User: The target is the bacterial flagellar protein FliS.

Target sequence: MDTRKAILSYQYSERMKSGLIIGTQLLEQLISLKSEEEISGGKKVLIWYIEGLLRELRIAENVLGTFEYEGLERKLMELIGRIQMSQYQEAQRSFSESISLVTTSCQHSMSYLIEKKLV

Starting minibinder sequence: SKEKFKKYIKLHMKIIKKIVKKIGKDVKEFLYNFLKTDLQAYKIIFGKPDPELIKEIKDFFESL

Folding the sequences together gives this model.
Amino acid sequence: MDTRKAILSYQYSERMKSGLIIGTQLLEQLISLKSEEEISGGKKVLIWYIEGLLRELRIAENVLGTFEYEGLERKLMELIGRIQMSQYQEAQRSFSESISLVTTSCQHSMSYLIEKKLV
Amino acid sequence: SKEKFKKYIKLHMKIIKKIVKKIGKDVKEFLYNFLKTDLQAYKIIFGKPDPELIKEIKDFFESL
């Protein structure tokens, strides 16, 4: 790892973490909806949101390499499938696992910045 | 694990402390928001944070 990659990794990790938290909150709202029509629309919007996160991840992987967030792309694709199939508890677990994965990567970049006294 | 995530939060506090030392206390409220986000992540992964962890973060902010 070098200084430039550590800074970019930290920044992308924080952005992805925030995006995943928002996604988790949107899923919580989707589960609380009462009508079938509202639920159907909410599923589409949440899937579109996750597809946006997937595009951001692919940009980050192009800059940082595919090992930085190994497994995260698979988790986001799994999330889309879980939501399409109305497997909301499984989707909540996938969000939690995705956040944990991102924070692990963020921890590595922060440790590097501290070790090199760049902060 | 909860222990590993708490280490992550403590690492984040260490970075914030170093930034405040370099830039000044003007930015401390802005930087505290990153710790609030970490608590939201904690809640999603593990459930409600221990009062001790919340107190530690609050005490850290007041120490800046």

Advisor: Every structure and binding outcome discussed here is a computational prediction, not a measurement.

User: What does Lys4Tyr, in the binder's first helix, do to the strength of the complex?

Advisor: Nothing notable is predicted. Lysine only grazes target Gln107, while tyrosine rests against target Thr104 and Gln107 and forms a backbone hydrogen bond with the latter. The added contact brings no clear benefit, so the starting design remains the running best.

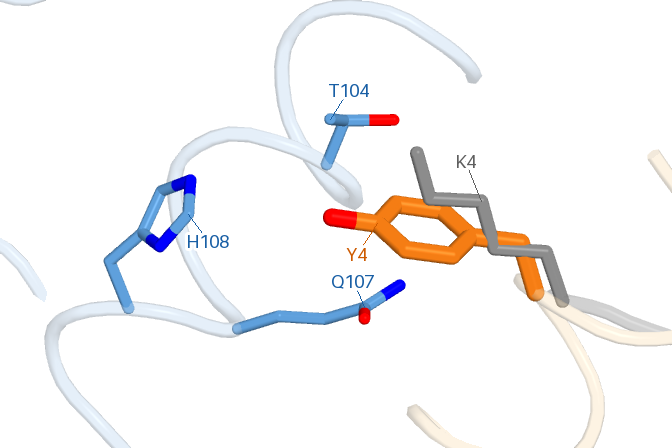
Lys4Tyr, with the old side chain gray, the new one orange, and target Thr104, Gln107 and His108 blue. Dashes in these pictures mark polar contacts in a single prediction; a bond that most other predictions lack is treated as absent in the text.

User: Up, down, or flat: binding after Ile16Leu, in the same helix?

Advisor: Flat, as modelled. Neither of these similar hydrophobic side chains keeps contact with the target, and Ile16 stays.

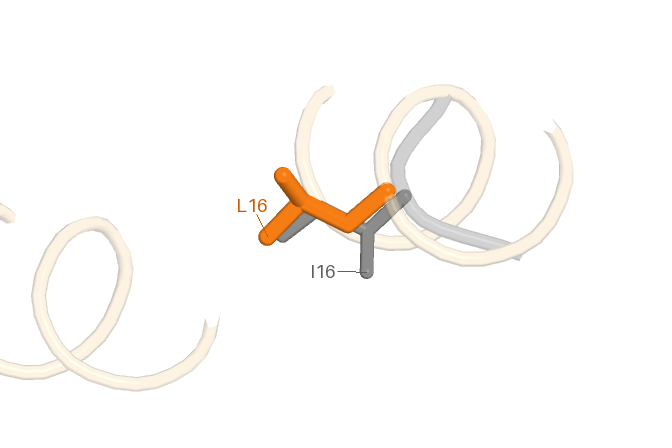
Ile16Leu, with no target residue close enough to draw.

User: If you tried Phe34Asn in the binder's second helix, what would you anticipate for binding?

Advisor: A large predicted improvement. Phenylalanine hardly reaches target Tyr10, whereas asparagine hydrogen-bonds to it and sits against target Glu14. A small amide probably suits these polar neighbours better than a bulky nonpolar ring. This design becomes the running best.

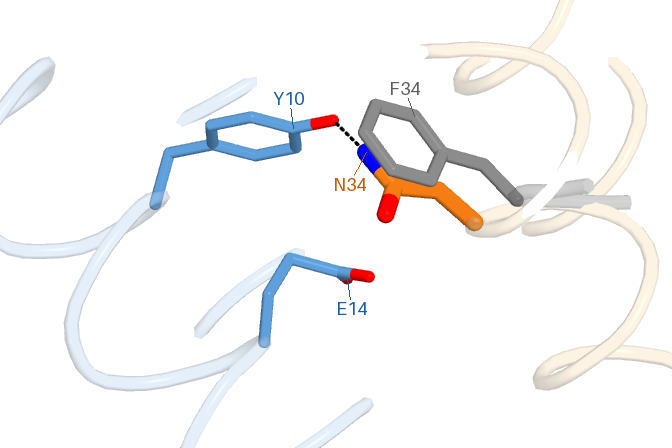
Phe34Asn beside target Tyr10 and Glu14.

User: What does Tyr8Ile, in the first helix, do to the complex?

Advisor: It is predicted to weaken it. Tyrosine hydrogen-bonds to target Lys17 and lies across Thr103, Cys106, Gln107 and Met110. Isoleucine loses the Lys17 and Cys106 contacts, suggesting that the ring's reach and its hydroxyl matter. Tyr8 stays.

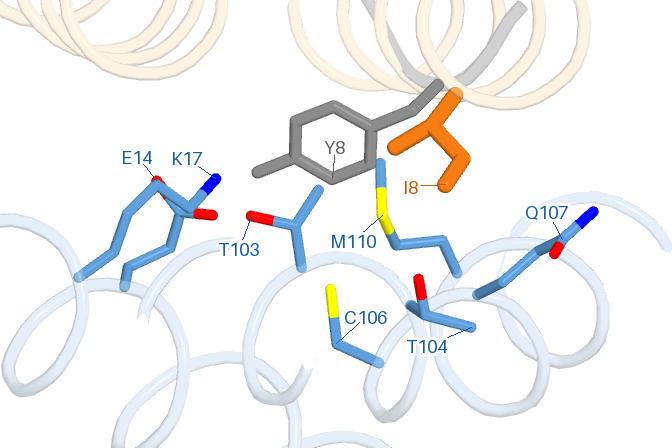
Tyr8Ile among target Lys17, Thr103, Cys106, Gln107 and Met110.

User: Is binding up, down, or flat after Tyr8Thr?

Advisor: Down, in the prediction. Threonine hydrogen-bonds to target Gln107 but also gives up target Lys17 and Cys106. A hydroxyl on a short side chain apparently cannot replace one at the tip of a ring, so the edit is dropped.

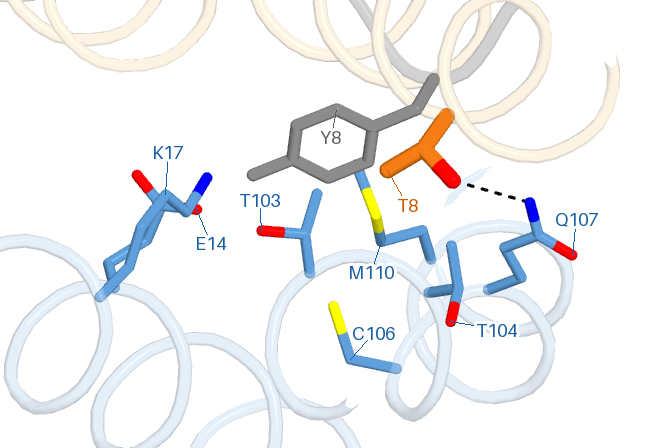
Tyr8Thr near target Lys17, Cys106 and Gln107.

User: What outcome would you anticipate from His12Ile, one helical turn along?

Advisor: A steep decline in predicted binding. Histidine hydrogen-bonds to target Tyr10 and nestles against both it and target Met110. With isoleucine, the binder cannot be placed reliably on the target, so there are no new contacts to interpret. His12 stays.

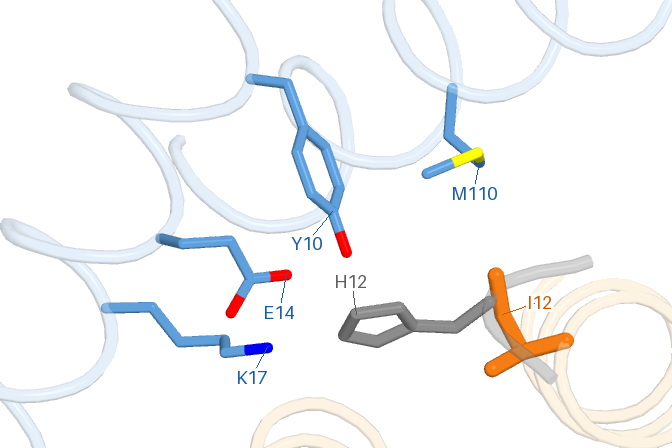
His12Ile with target Tyr10, Glu14, Lys17 and Met110.

User: How does Ile15Val, also in the first helix, affect the strength of the complex?

Advisor: It strengthens it, as modelled. Both side chains lean on target Met110 and Ile114, so the contacts don't explain the gain. The smaller valine may fit this hydrophobic patch more comfortably. Val15 joins Asn34 in the running best.

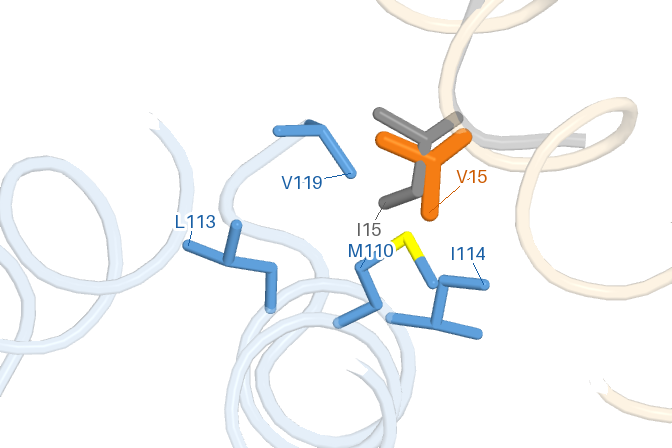
Ile15Val beside target Met110, Leu113, Ile114 and Val119.

User: Up, down, or flat after Phe5Tyr, near the start of that helix?

Advisor: Predicted binding goes down. Either ring meets target Thr103, while elsewhere binder Ile45 loses touch with target Ser96. The added hydroxyl may be awkward to accommodate, though the local contacts show no cause. Phe5 is retained.

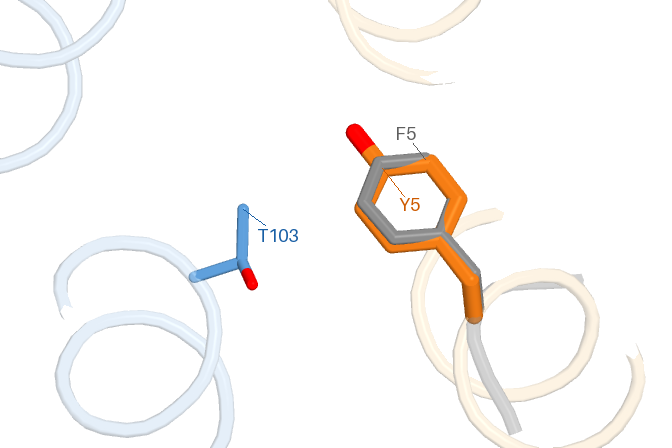
Phe5Tyr next to target Thr103.

User: If you tried Lys22Val, at the helix's other end, what would you expect?

Advisor: A decline in computed binding. Lysine hydrogen-bonds to the backbone of target Leu118 and lies against target Val119. Valine makes no lasting contact, probably because it is short and its side chain cannot donate a hydrogen bond. Lys22 stays.

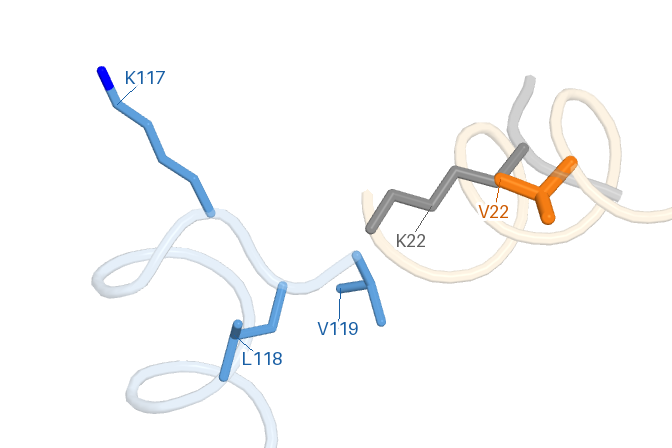
Lys22Val near target Lys117, Leu118 and Val119.

User: What does His12Glu do to the strength of the complex?

Advisor: It is predicted to weaken it greatly. Glutamate keeps the hydrogen bond to target Tyr10 and the contact with target Met110, but loses histidine's packing against Tyr10 and brings negative charge near target Glu14. The hydrogen bond alone seems insufficient, and repulsion probably adds to the cost. The edit is discarded.

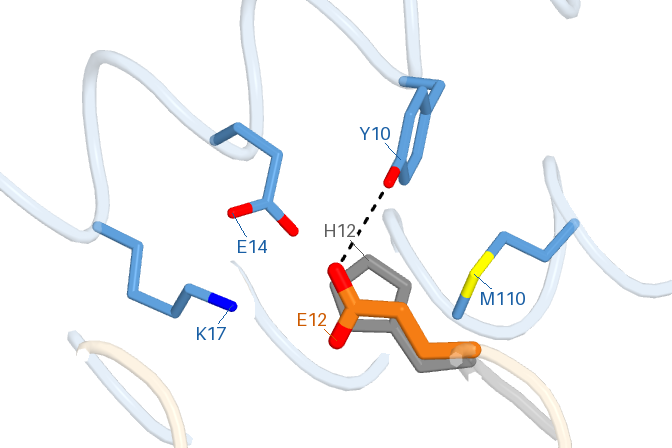
His12Glu among target Tyr10, Glu14 and Met110.

User: This round pairs Thr37Asp in the second helix with Ile54Thr in the third. Up, down, or flat?

Advisor: Up, by prediction. Binder position 37 trades contact with target Lys17 for target Ile21, and binder Asn34 gains a backbone hydrogen bond with that lysine. This may offset Asp37's proximity to the like charge of target Glu14, and the contacts that binder Ile44 and Ile45 lose around target Ser96 and Ile99. Position 54 has no stable target contact before or after. Neither edit can be credited alone, and both enter the running best.

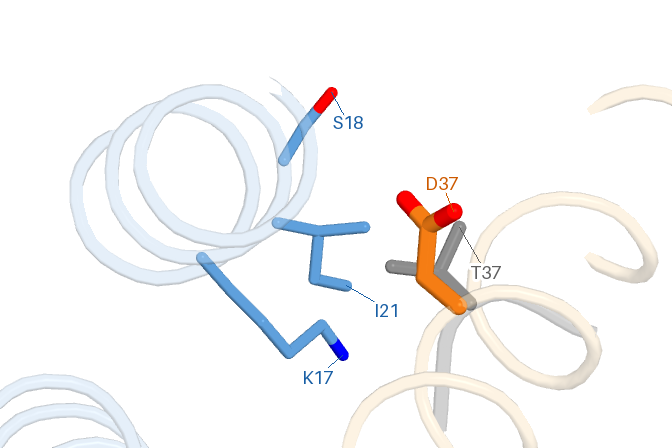
Thr37Asp beside target Lys17, Ser18 and Ile21.

User: What would you anticipate from Tyr8Asp together with His12Glu?

Advisor: A large decline in predicted binding. Of tyrosine's target partners, Asp8 keeps only Gln107. Glu12 loses histidine's hold on target Tyr10 and sits near the negative target Glu14, while binder Asn34 loses its bond with target Lys17. Lost contacts and repulsion plausibly both contribute, and neither edit is kept.

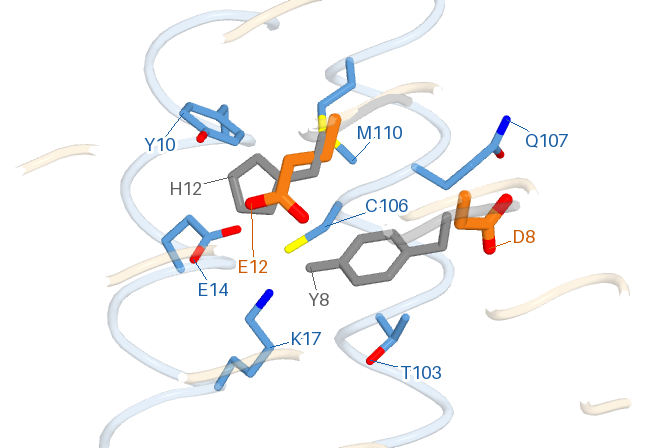
Tyr8Asp and His12Glu with target Tyr10, Glu14, Lys17, Gln107 and Met110.

User: What do Lys18Arg in the first helix and Lys58Glu in the third do to the complex?

Advisor: Nothing notable, as computed. Arginine keeps lysine's contact with target Val119 and adds target Ile114, which binder Leu11 lets go, perhaps making an even trade. Position 58 has no lasting target contact in either form. The running best is unchanged.

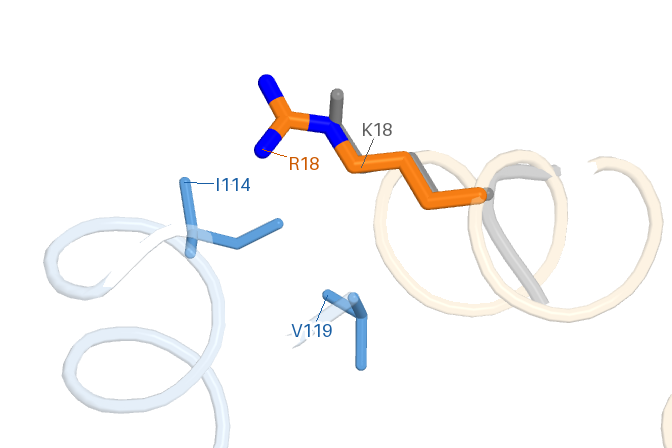
Lys18Arg beside target Ile114 and Val119.

User: Up, down, or flat: binding after Ile45Ala, in the second helix?

Advisor: Down, in the model. Isoleucine rests on target Ser100, whereas alanine only brushes target Ser96. A lone methyl group is probably too small to fill this space, so Ile45 stays.

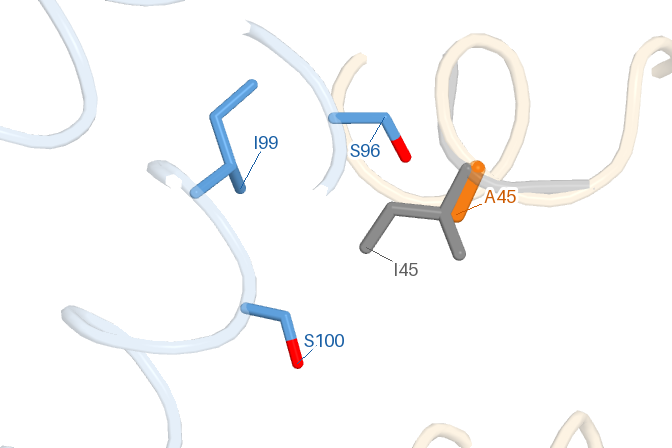
Ile45Ala near target Ser96, Ile99 and Ser100.

User: If you tried Gln40Glu, in the second helix, along with Lys58Glu, what would you expect?

Advisor: Essentially no change in predicted binding. Glutamate lies against target Ile21 as the similarly sized glutamine does, and position 58 again makes no steady contact. Neither edit is carried forward.

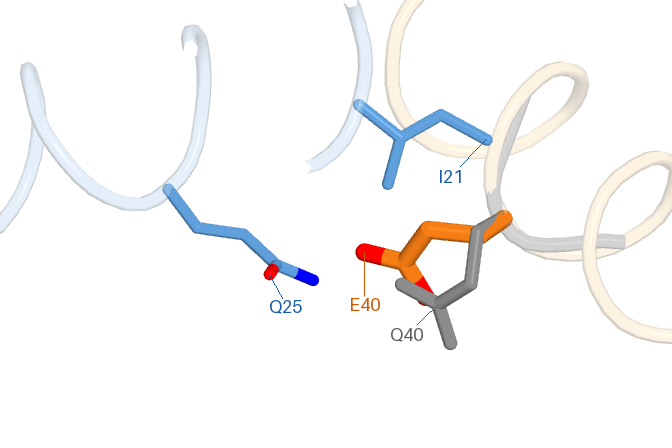
Gln40Glu beside target Ile21 and Gln25.

User: What do the adjacent edits Gln40Ile and Ala41Gln do to the strength of the complex?

Advisor: They weaken it sharply, as modelled. Position 40 still touches target Ile21. Binder Ala41 only skims target Ile21 and Ile99, while glutamine presses on Ile99 and hydrogen-bonds to target Lys17 and Thr103. However, binder Phe5, Tyr8 and Leu11 lose target Thr103, Cys106 and Ser111, respectively. The larger residue at 41 may disturb how the first helix sits, though this round cannot separate the edits. Both are dropped.

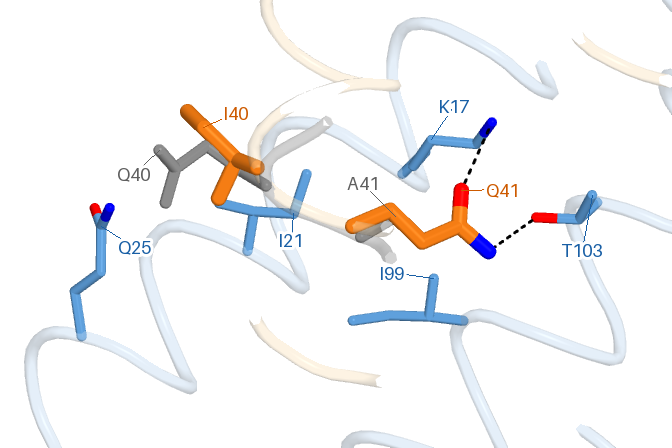
Gln40Ile and Ala41Gln among target Lys17, Ile21, Ile99 and Thr103.

User: Is binding up, down, or flat after Tyr8His with Asp37Gln?

Advisor: Far down, by prediction. Histidine keeps tyrosine's packing partners and hydrogen-bonds to target Gln107, and Gln37 replaces a like-charge pairing with hydrogen bonds to target Glu14. Yet binder positions 8 and 34 both lose their bonds with target Lys17, which may outweigh those gains. Neither edit can be blamed alone, and neither is kept.

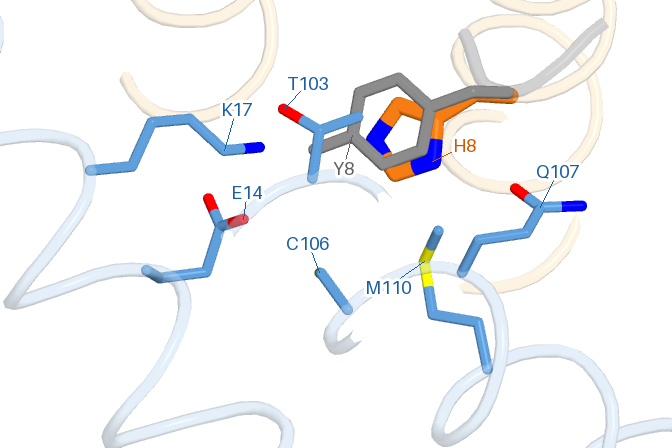
Tyr8His near target Glu14, Lys17 and Gln107.

User: What outcome would you anticipate from Tyr8Leu with Asn34His?

Advisor: A large drop in computed binding. Leucine loses tyrosine's contacts with target Lys17 and Cys106. His34 hydrogen-bonds to target Glu14 but gives up asparagine's bonds with target Tyr10 and Lys17, and binder Lys22 releases the backbone of target Leu118. The combined loss of hydrogen bonds is a plausible cause. The running best stands.

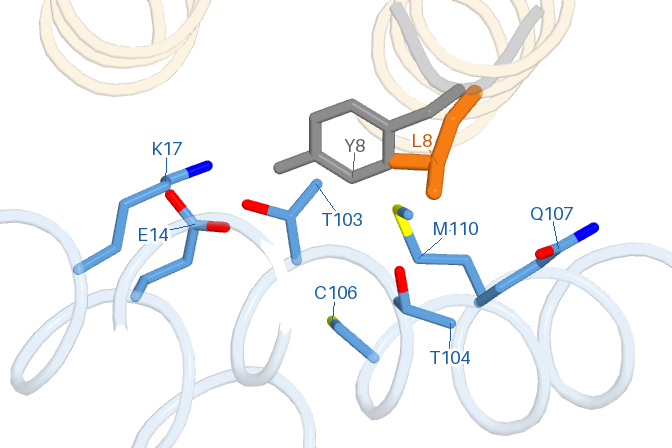
Tyr8Leu among target Lys17, Thr103, Cys106, Gln107 and Met110.

User: What does Ile45Thr do to the strength of the complex?

Advisor: It is expected to weaken it. Where isoleucine sits against target Ser100, threonine makes only glancing contact with Ser96 and Ser100, and binder Phe5 loses target Thr103. Together with the alanine result, this suggests a need for nonpolar bulk. Ile45 stays.

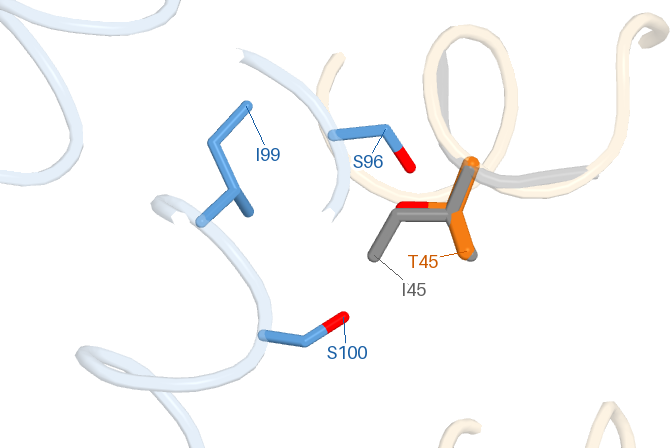
Ile45Thr beside target Ser96, Ile99 and Ser100.

User: Which design is best overall?

Advisor: The one carrying Ile15Val, Phe34Asn, Thr37Asp and Ile54Thr. It is predicted to bind far better than the start, with a confidently modelled interface.

Final sequence: SKEKFKKYIKLHMKVIKKIVKKIGKDVKEFLYNNLKDDLQAYKIIFGKPDPELTKEIKDFFESL

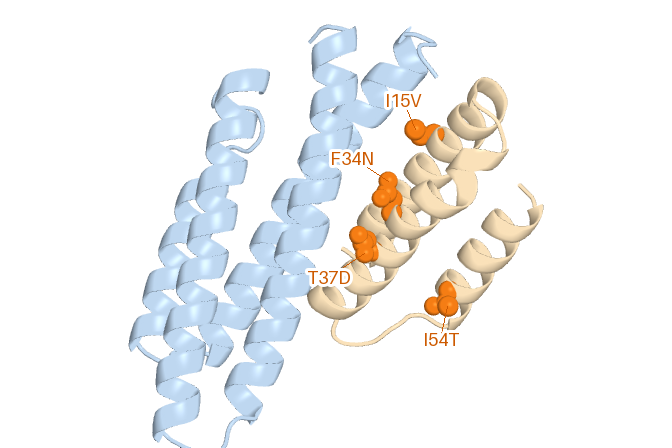
The final complex, with the target pale blue, the binder pale orange, and side chains that differ from the start as orange spheres.

User: What does FliS want from a binder?

Advisor: The predictions favor hydrogen bonds to target Tyr10 and Lys17, surrounded by hydrophobic packing. Binder Tyr8 supplies a ring whose hydroxyl reaches that lysine, His12 and the small amide of Asn34 engage the target's tyrosine, and binder Asp38 forms a salt bridge with the lysine.

Around them, they favor binder Phe5 against target Thr103, binder Leu11 and a compact Val15 on target Met110 and Ile114, and a long hydrogen-bond donor, binder Lys22, at the target's tail. In the second helix, bulky nonpolar Ile44 and Ile45 cover the target's Ile21, Ile99 and Ser100. Binder Asp37 and Thr54 are supported only as a pair.

The predictions disfavor replacing binder Tyr8 or His12, adding a hydroxyl to Phe5, shortening positions 22 or 45 and, less certainly, enlarging Ala41. Negative charge near target Glu14 appears costly at binder position 12 but tolerated at 37 and 38. New hydrogen bonds seem to help little when they come at the expense of the contacts around binder Tyr8.